# A nanobody against ferrous iron transport protein A, mutant by mutant

The target was ferrous iron transport protein A from *Ruminococcus*, or possibly one domain of it.

Target sequence: MPSEKPVRPLHTLAYGETAVITSMYLHGAIRQRLQDLGWITGTAVRCLHTAGGGDPTAYAVRGGVVALRKCDAKMILVQ

Starting nanobody (VHH) sequence: DVQLVESGGGLVQPGGSLRLSCAASGRTSSIKSMGWFRQAPGKEREFIGAIDTSSGSTYYAVSEKGRFTISRDNSKNTLYLQMNSLRPEDTAVYYCAADSVLVLASSVYAYAYWGQGTLVTVSS

In silico complex, binder last:
Amino acid sequence: MPSEKPVRPLHTLAYGETAVITSMYLHGAIRQRLQDLGWITGTAVRCLHTAGGGDPTAYAVRGGVVALRKCDAKMILVQ
Amino acid sequence: DVQLVESGGGLVQPGGSLRLSCAASGRTSSIKSMGWFRQAPGKEREFIGAIDTSSGSTYYAVSEKGRFTISRDNSKNTLYLQMNSLRPEDTAVYYCAADSVLVLASSVYAYAYWGQGTLVTVSS
Repeated sequence: MPSEKPVRPLHTLAYGETAVITSMYLHGAIRQRLQDLGWITGTAVRCLHTAGGGDPTAYAVRGGVVALRKCDAKMILVQ
Repeated sequence: DVQLVESGGGLVQPGGSLRLSCAASGRTSSIKSMGWFRQAPGKEREFIGAIDTSSGSTYYAVSEKGRFTISRDNSKNTLYLQMNSLRPEDTAVYYCAADSVLVLASSVYAYAYWGQGTLVTVSS
């Protein structure tokens, strides 16, 4: 069965766009902290807005918000 | 090892203004984010806003948009919360928080370091 949606880096989401986390290539404390906050495979993430200056970008997961810099967001894959 | 101490709380009349301070000490160079939370009696701790310590970018909870301003004095390692047009429902203990891992987050669980809080009472 072909995939319905392409996998892409989180930072490519537009404002207001929602996607589902498929994998995460982050390591160490940031990975653990995000997973503790519910950033796991199958969880929906929504792009809220870019903070002043364009980086970091705010994302919503399960009603909580986390801002991520592009260097971190690109290491999280969504579809 | 980071310590945070809030100050500036007190009694203020409705419509008034108040500026809270949070002094950070210890390993302050490792701090990536600082933020303000508050807890009213009988309620959960509520996110107000946070700042990315490297870029100065800020993020505010939607409910407090326009009345509260977060700023930081990098030379003094001090975070500020300017509160204007205060209402009785703003009565709460206000907490400063900091983290060395995430740059901004709205969840209490995202912050490793916490102050002891400063009480703000808004009453006629």

The site on the target combined a helical face, carrying Ala29, Ile30, Arg33, Leu34 and Leu37, with a strand running from Gly64 to Leu68 and the loop residues Pro56 and Arg69. In the starting design, the nanobody's CDR3 paired with the strand through backbone hydrogen bonds and lay against the helix, where its Asp99 formed a salt bridge with target Arg33. CDR2 reached target Val65 and Arg69.

All structures and binding effects described here were computed, and none was measured in an experiment. Numbering is sequential along each chain and follows no antibody scheme. Every mutation was in the nanobody, and each mutant was compared with the parent, the best design up to that point.

## S54A, L104V and A110M

In the parent, Ser54 hydrogen-bonded to target Arg69, Leu104 paired with target Ala67, and Ala110 contacted target Arg33 and Leu37. Predicted binding was weaker with the three mutations together. The mutant could not be placed reliably on the target, and no single mutation could be blamed.

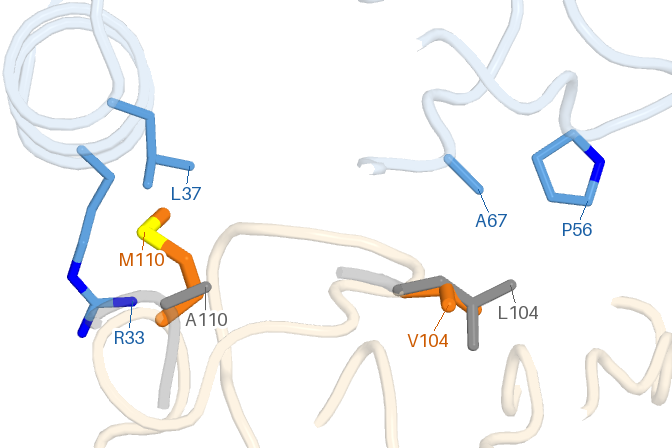
A110M and L104V beside target Arg33, Leu37, Pro56 and Ala67, with old side chains in gray, new ones in orange and target residues in blue. Dashes in these pictures mark polar contacts in a single prediction; the text goes by what most predictions agree on, which may be fewer bonds.

## V101A

Nanobody Val101 rested against Ala29, Ile30 and Arg33 of the target helix. Shortening it to alanine was predicted to be harmful. No dependable model of the complex emerged, but alanine probably could not cover the surface that valine's branched side chain had.

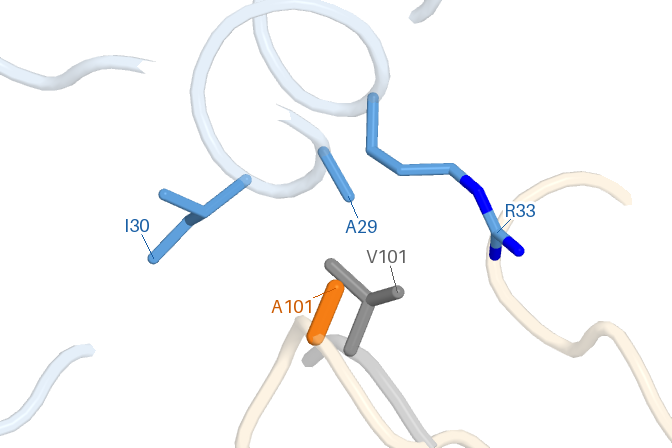
V101A with target Ala29, Ile30 and Arg33.

## S54E

Glutamate replaced the CDR2 serine that hydrogen-bonded to target Arg69. The mutation was predicted to be neutral and was not kept. Glu54 found no lasting partner, and CDR3 lost some packing with target Pro56, Val66 and Ala67. The serine's bond apparently mattered little, and a nearby arginine did not guarantee a salt bridge.

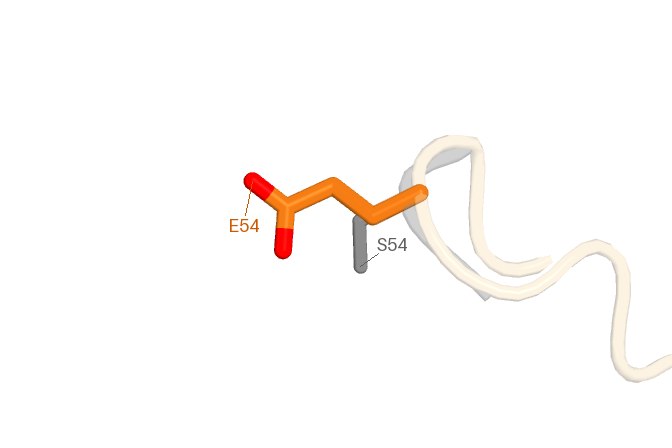
S54E, with the old binder laid onto the new pose and no target residue near enough to draw.

## Y109R

Tyr109 in CDR3 only grazed target Arg33 and Leu37. With arginine there, predicted affinity increased, and this mutant became the parent. Arg109 hydrogen-bonded to the backbone of target Asp36, while nanobody Ala105 lost its packing with target Val66. Either the new bond or the removal of a poorly engaged ring could have accounted for the gain.

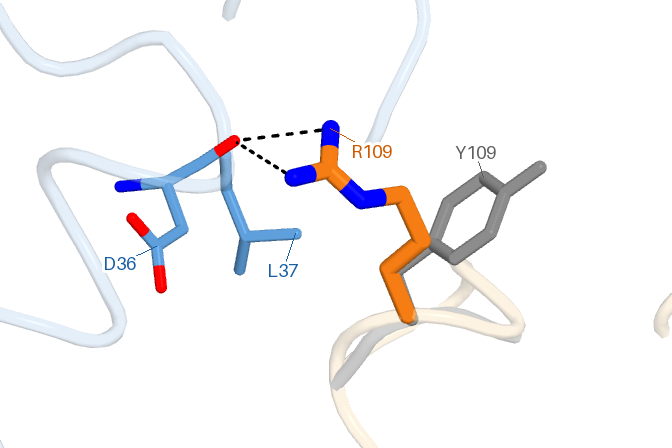
Y109R beside target Asp36 and Leu37.

## S106V, R109Q and A110W

Nanobody Ser106 bonded to the backbone of target Val65 through both its own backbone and its hydroxyl. Arg109 bonded to target Asp36, and the backbone of Ala110 to target Arg33. The combination was predicted to be deleterious.

Val106 lacked the hydroxyl bond, Gln109 had no steady partner, and Trp110 leaned on target Arg33 and Leu37. The nanobody shifted, its Tyr59 leaving target Val65 for a hydrogen bond with target His49. Lost bonds or added bulk could each have contributed.

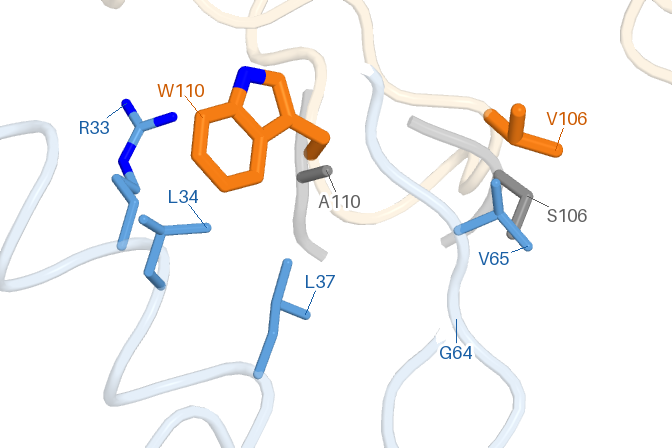
A110W and S106V among target Arg33, Leu34, Leu37, Gly64 and Val65.

## S106G

Here Ser106 alone was changed, removing the side chain that touched and bonded to target Val65. Predicted affinity decreased. Gly106 preserved the backbone pairing but lost the packing and the hydroxyl bond, which suggested that the side chain itself was useful. Glycine's flexibility may have added to the cost.

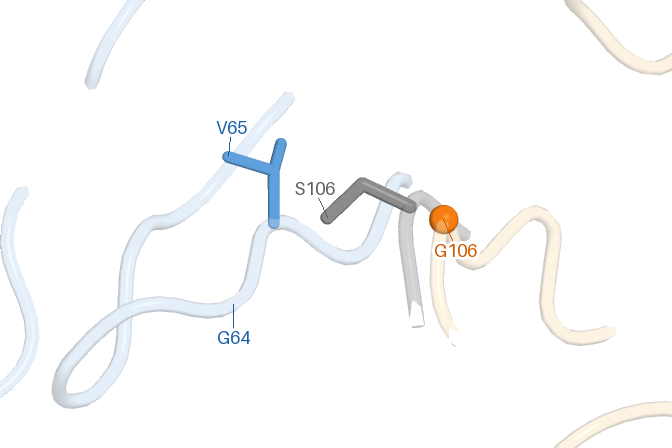
S106G next to target Gly64 and Val65.

## D52F

Asp52 in CDR2 had formed a salt bridge with target Arg69 in the starting design, but hardly reached it in this parent. Phenylalanine was predicted to be beneficial and was carried forward. Its ring lay against target Pro56 and Arg69, and nanobody Val103 gained contact with target Leu68. A proline ring and the long side chain of arginine both offer surfaces for aromatic packing, which was probably worth more than a marginal charge pair.

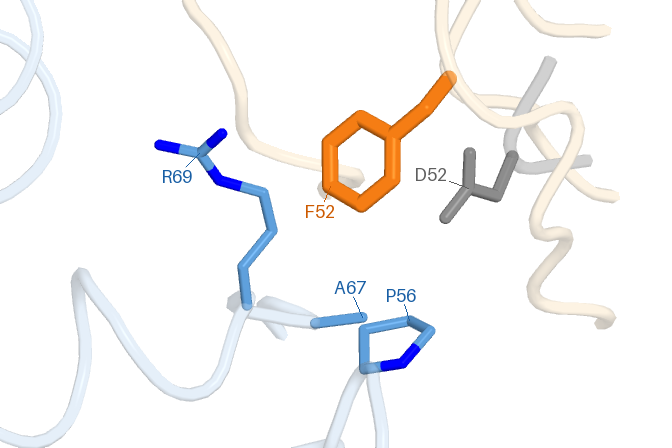
D52F with target Pro56, Ala67 and Arg69.

## S106M

Methionine took the place of Ser106, whose hydroxyl still bonded to target Val65. Predicted binding was much weaker. Met106 retained the backbone pairing and the packing, but not the side-chain hydrogen bond. Glycine had lacked that bond too, so the larger penalty may have reflected the difficulty of fitting a long side chain beside the strand.

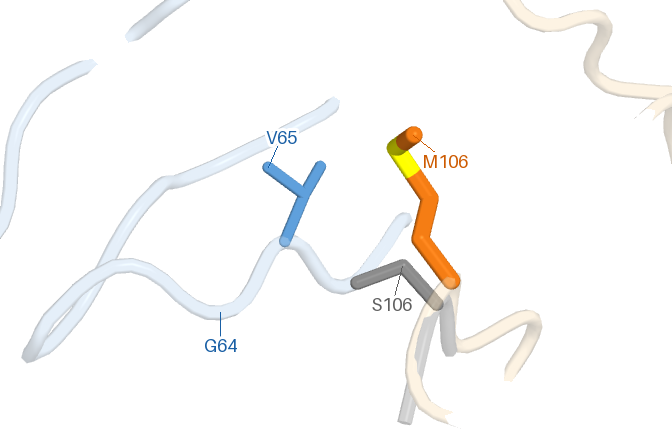
S106M beside target Gly64 and Val65.

## Y59R, L102N and S107D

In this parent, Tyr59 covered target Ala58, Val65 and Ala67, and Ser107 brushed target Leu37. Leu102, originally against the helix, now lay on target Arg69. Together the mutations were predicted to be very harmful. No reliable bound arrangement was found. Bringing charged and polar groups to a largely nonpolar surface was a plausible cause, though their separate effects were unknown.

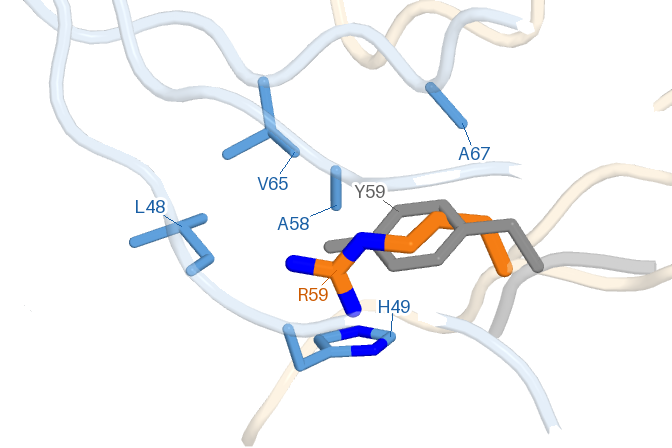
Y59R with target Leu48, His49, Ala58, Val65 and Ala67.

## L104W

Nanobody Leu104 paired with target Ala67, backbone to backbone. With tryptophan, predicted affinity decreased sharply. Trp104 kept that bond and spread over target Ala58, Val65 and Ala67, but nanobody Tyr59 lost its hold on Ala58 and Ala67. Nanobody Leu102 also moved from target Arg69 back to the helix. The large ring seemed to compete for surface that the binder already covered.

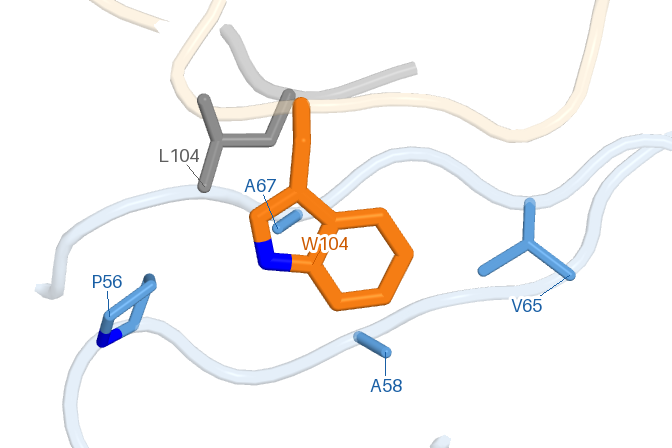
L104W among target Pro56, Ala58, Val65 and Ala67.

## L102A

This mutation trimmed the CDR3 leucine that rested on target Arg69. Predicted binding was stronger, making the mutant the new parent. Ala102 made only glancing contact with target Ile30, Arg69 and Asp72, so new contacts did not explain the gain. A smaller residue may have let the loop settle more comfortably.

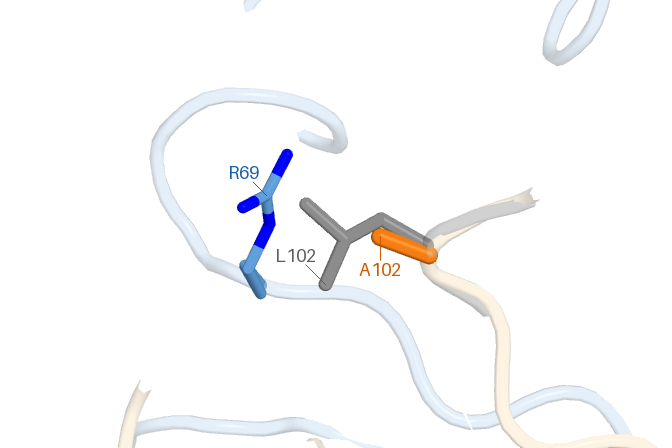
L102A beside target Arg69.

## F52W

Nanobody Phe52 sat against target Pro56, Leu68 and Arg69. Enlarging it to tryptophan was predicted to be strongly deleterious. Trp52 kept those contacts and added target Ala67, but nanobody Val103 lost its packing with target Val66 and Leu68, as did Leu104 with target Ala67. As in L104W, a bigger ring appeared to gain surface at its neighbors' expense.

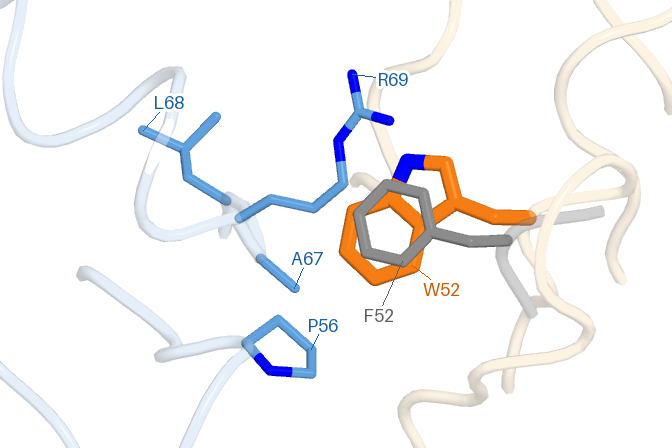
F52W with target Pro56, Ala67, Leu68 and Arg69.

## A105F

Ala105 in CDR3 lightly touched target Leu37, Val65 and Val66. Predicted affinity decreased when it became phenylalanine. The ring reached target Arg33, Leu37 and Val66, while nanobody Ser57 came away from target Pro56. Extra bulk between helix and strand may have disturbed the seating of CDR2.

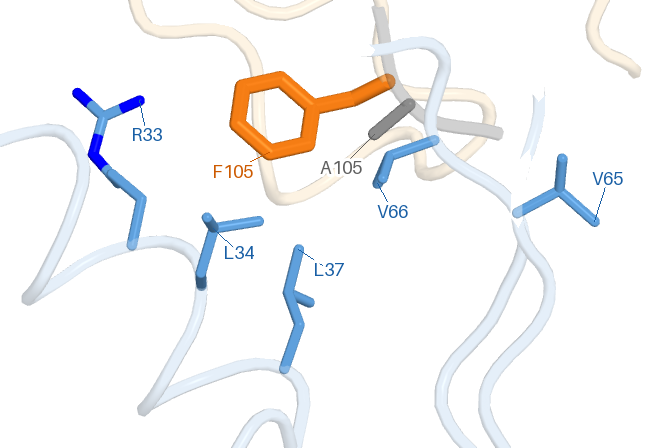
A105F among target Arg33, Leu34, Leu37, Val65 and Val66.

## S54R

By now nanobody Ser54 only skimmed target Arg69. Arginine was predicted to be harmless but brought no gain, so the parent stayed. Arg54 made no stable contact with the target. With both charges tolerated, position 54 appeared to lie outside the working interface.

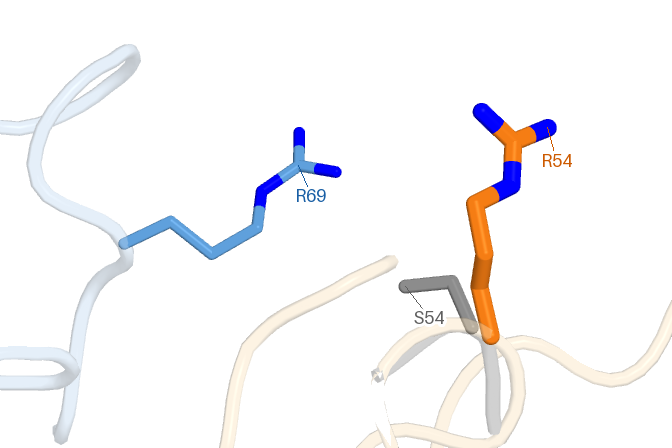
S54R near target Arg69.

## F52E

Glutamate replaced the phenylalanine lying against target Pro56, Leu68 and Arg69. Predicted binding was far weaker. Glu52 did form a salt bridge with Arg69, but the ring's packing was gone, and nanobody Val103 and Leu104 lost packing along the target strand. The charge pair was probably poor compensation, since charged groups must shed water to meet.

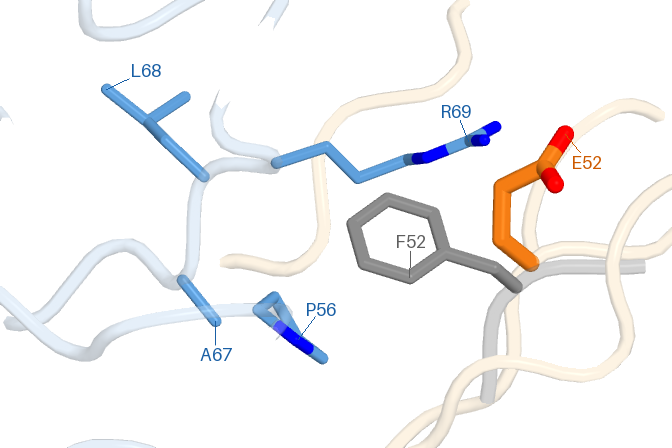
F52E beside target Pro56, Ala67, Leu68 and Arg69.

## Y111F

Nanobody Tyr111 had only a faint contact with target Arg33. Removing its hydroxyl was predicted to be harmful. Phe111 touched Arg33 just as faintly, so the interface contacts offered no explanation.

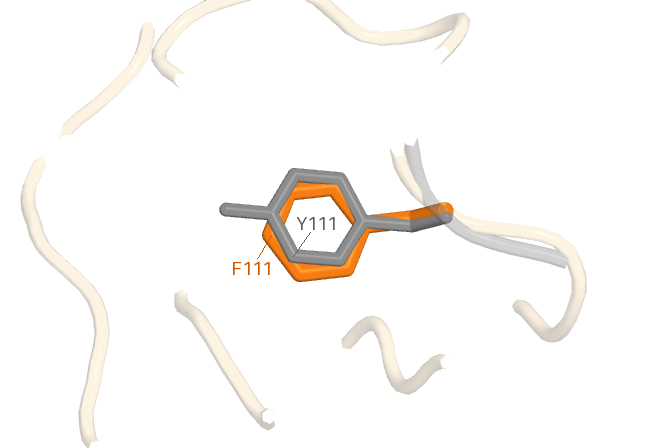
Y111F, with no target residue close enough to draw.

## R109G

Glycine replaced the arginine that hydrogen-bonded to the backbone of target Asp36. Predicted affinity was essentially unchanged, and the parent kept Arg109. Gly109 had no persistent target contact, so the bond seemed dispensable. In hindsight, Y109R may have helped mainly by removing tyrosine, although the parent had changed in between.

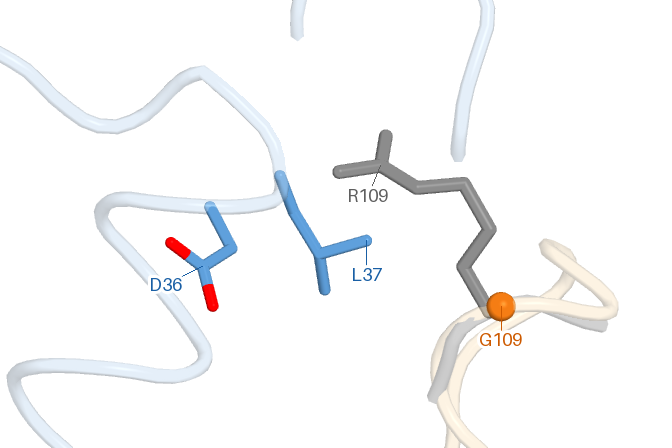
R109G with target Asp36 and Leu37.

## V103I, R109L and A110G

Nanobody Val103 nestled among target Ile30, Val66 and Leu68. Arg109 bonded to target Asp36, and the backbone of Ala110 to target Arg33. The set was predicted to be helpful, and all three mutations were kept.

Ile103 held valine's contacts and extended to target Arg33 and Leu34. Leu109 and Gly110 lost the hydrogen bonds and only brushed the helix. Fuller packing between helix and strand was a plausible reason for the gain, but no mutant tested V103I alone.

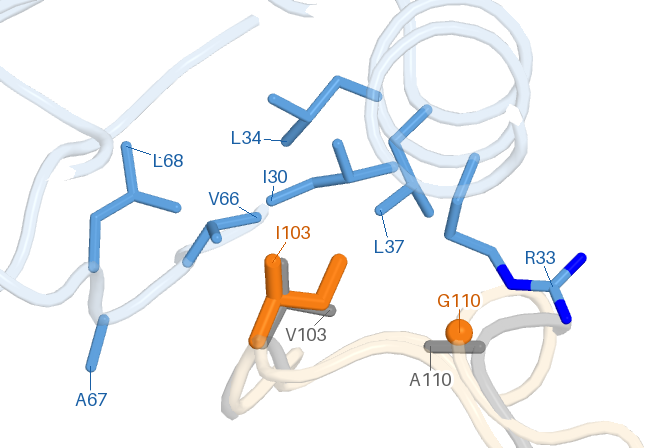
V103I and A110G with target Ile30, Arg33, Leu34, Leu37 and Val66 through Leu68.

## I103N

Nanobody Ile103 bridged Ile30, Arg33 and Leu34 of the target helix and Val66 and Leu68 of the strand. Asparagine caused a large decrease in predicted affinity. Asn103 retained only the contact with Val66. Its amide, similar in size but polar, was probably ill suited to this hydrophobic groove.

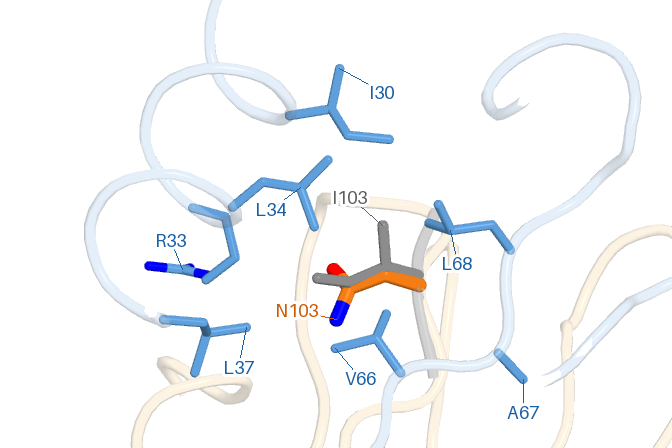
I103N among target Ile30, Arg33, Leu34, Leu37 and Val66 through Leu68.

## The final design

The best design was the V103I, R109L and A110G mutant, which differed from the start by D52F, L102A, V103I, Y109L and A110G. Its predicted binding was much stronger than that of the starting nanobody, and its interface was modelled with confidence.

Final sequence: DVQLVESGGGLVQPGGSLRLSCAASGRTSSIKSMGWFRQAPGKEREFIGAIFTSSGSTYYAVSEKGRFTISRDNSKNTLYLQMNSLRPEDTAVYYCAADSVAILASSVLGYAYWGQGTLVTVSS

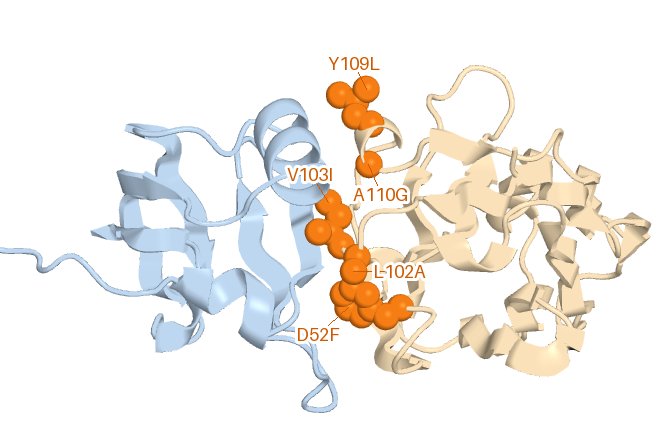
The final complex, with the target in pale blue, the nanobody in pale orange and side chains that differ from the start as orange spheres.

## What this target wants from a binder

The predictions favored a CDR3 that paired with the target strand and filled the groove beside it. Nanobody Leu104 and Ser106 supplied backbone bonds to target Ala67 and Val65, and serine, with its extra hydroxyl bond, was preferred to glycine or methionine. Branched hydrophobic side chains suited nanobody positions 101 and 103, with valine on the helix and isoleucine between helix and strand. Alanine was favored over the larger residues tried at 102 and 105. Nanobody Asp99 formed its salt bridge with target Arg33 in the final design too, though no mutant tested it.

In CDR2, the predictions favored phenylalanine at 52, against target Pro56 and Arg69. Nanobody Ser57 also touched Pro56, and Tyr59 covered target Thr50, Ala58, Val65 and Ala67, though neither was varied alone. Nanobody position 54 accepted either charge and 109 did not need its hydrogen bond, whereas tyrosine was preferred to phenylalanine at 111 for no evident reason.

The choices to avoid in the binder were an acid at 52, a polar side chain such as asparagine at 103, tryptophan at 52 or 104, and phenylalanine at 105. Each of those larger rings gained contacts of its own while other binder residues lost theirs, and predicted binding was weaker every time.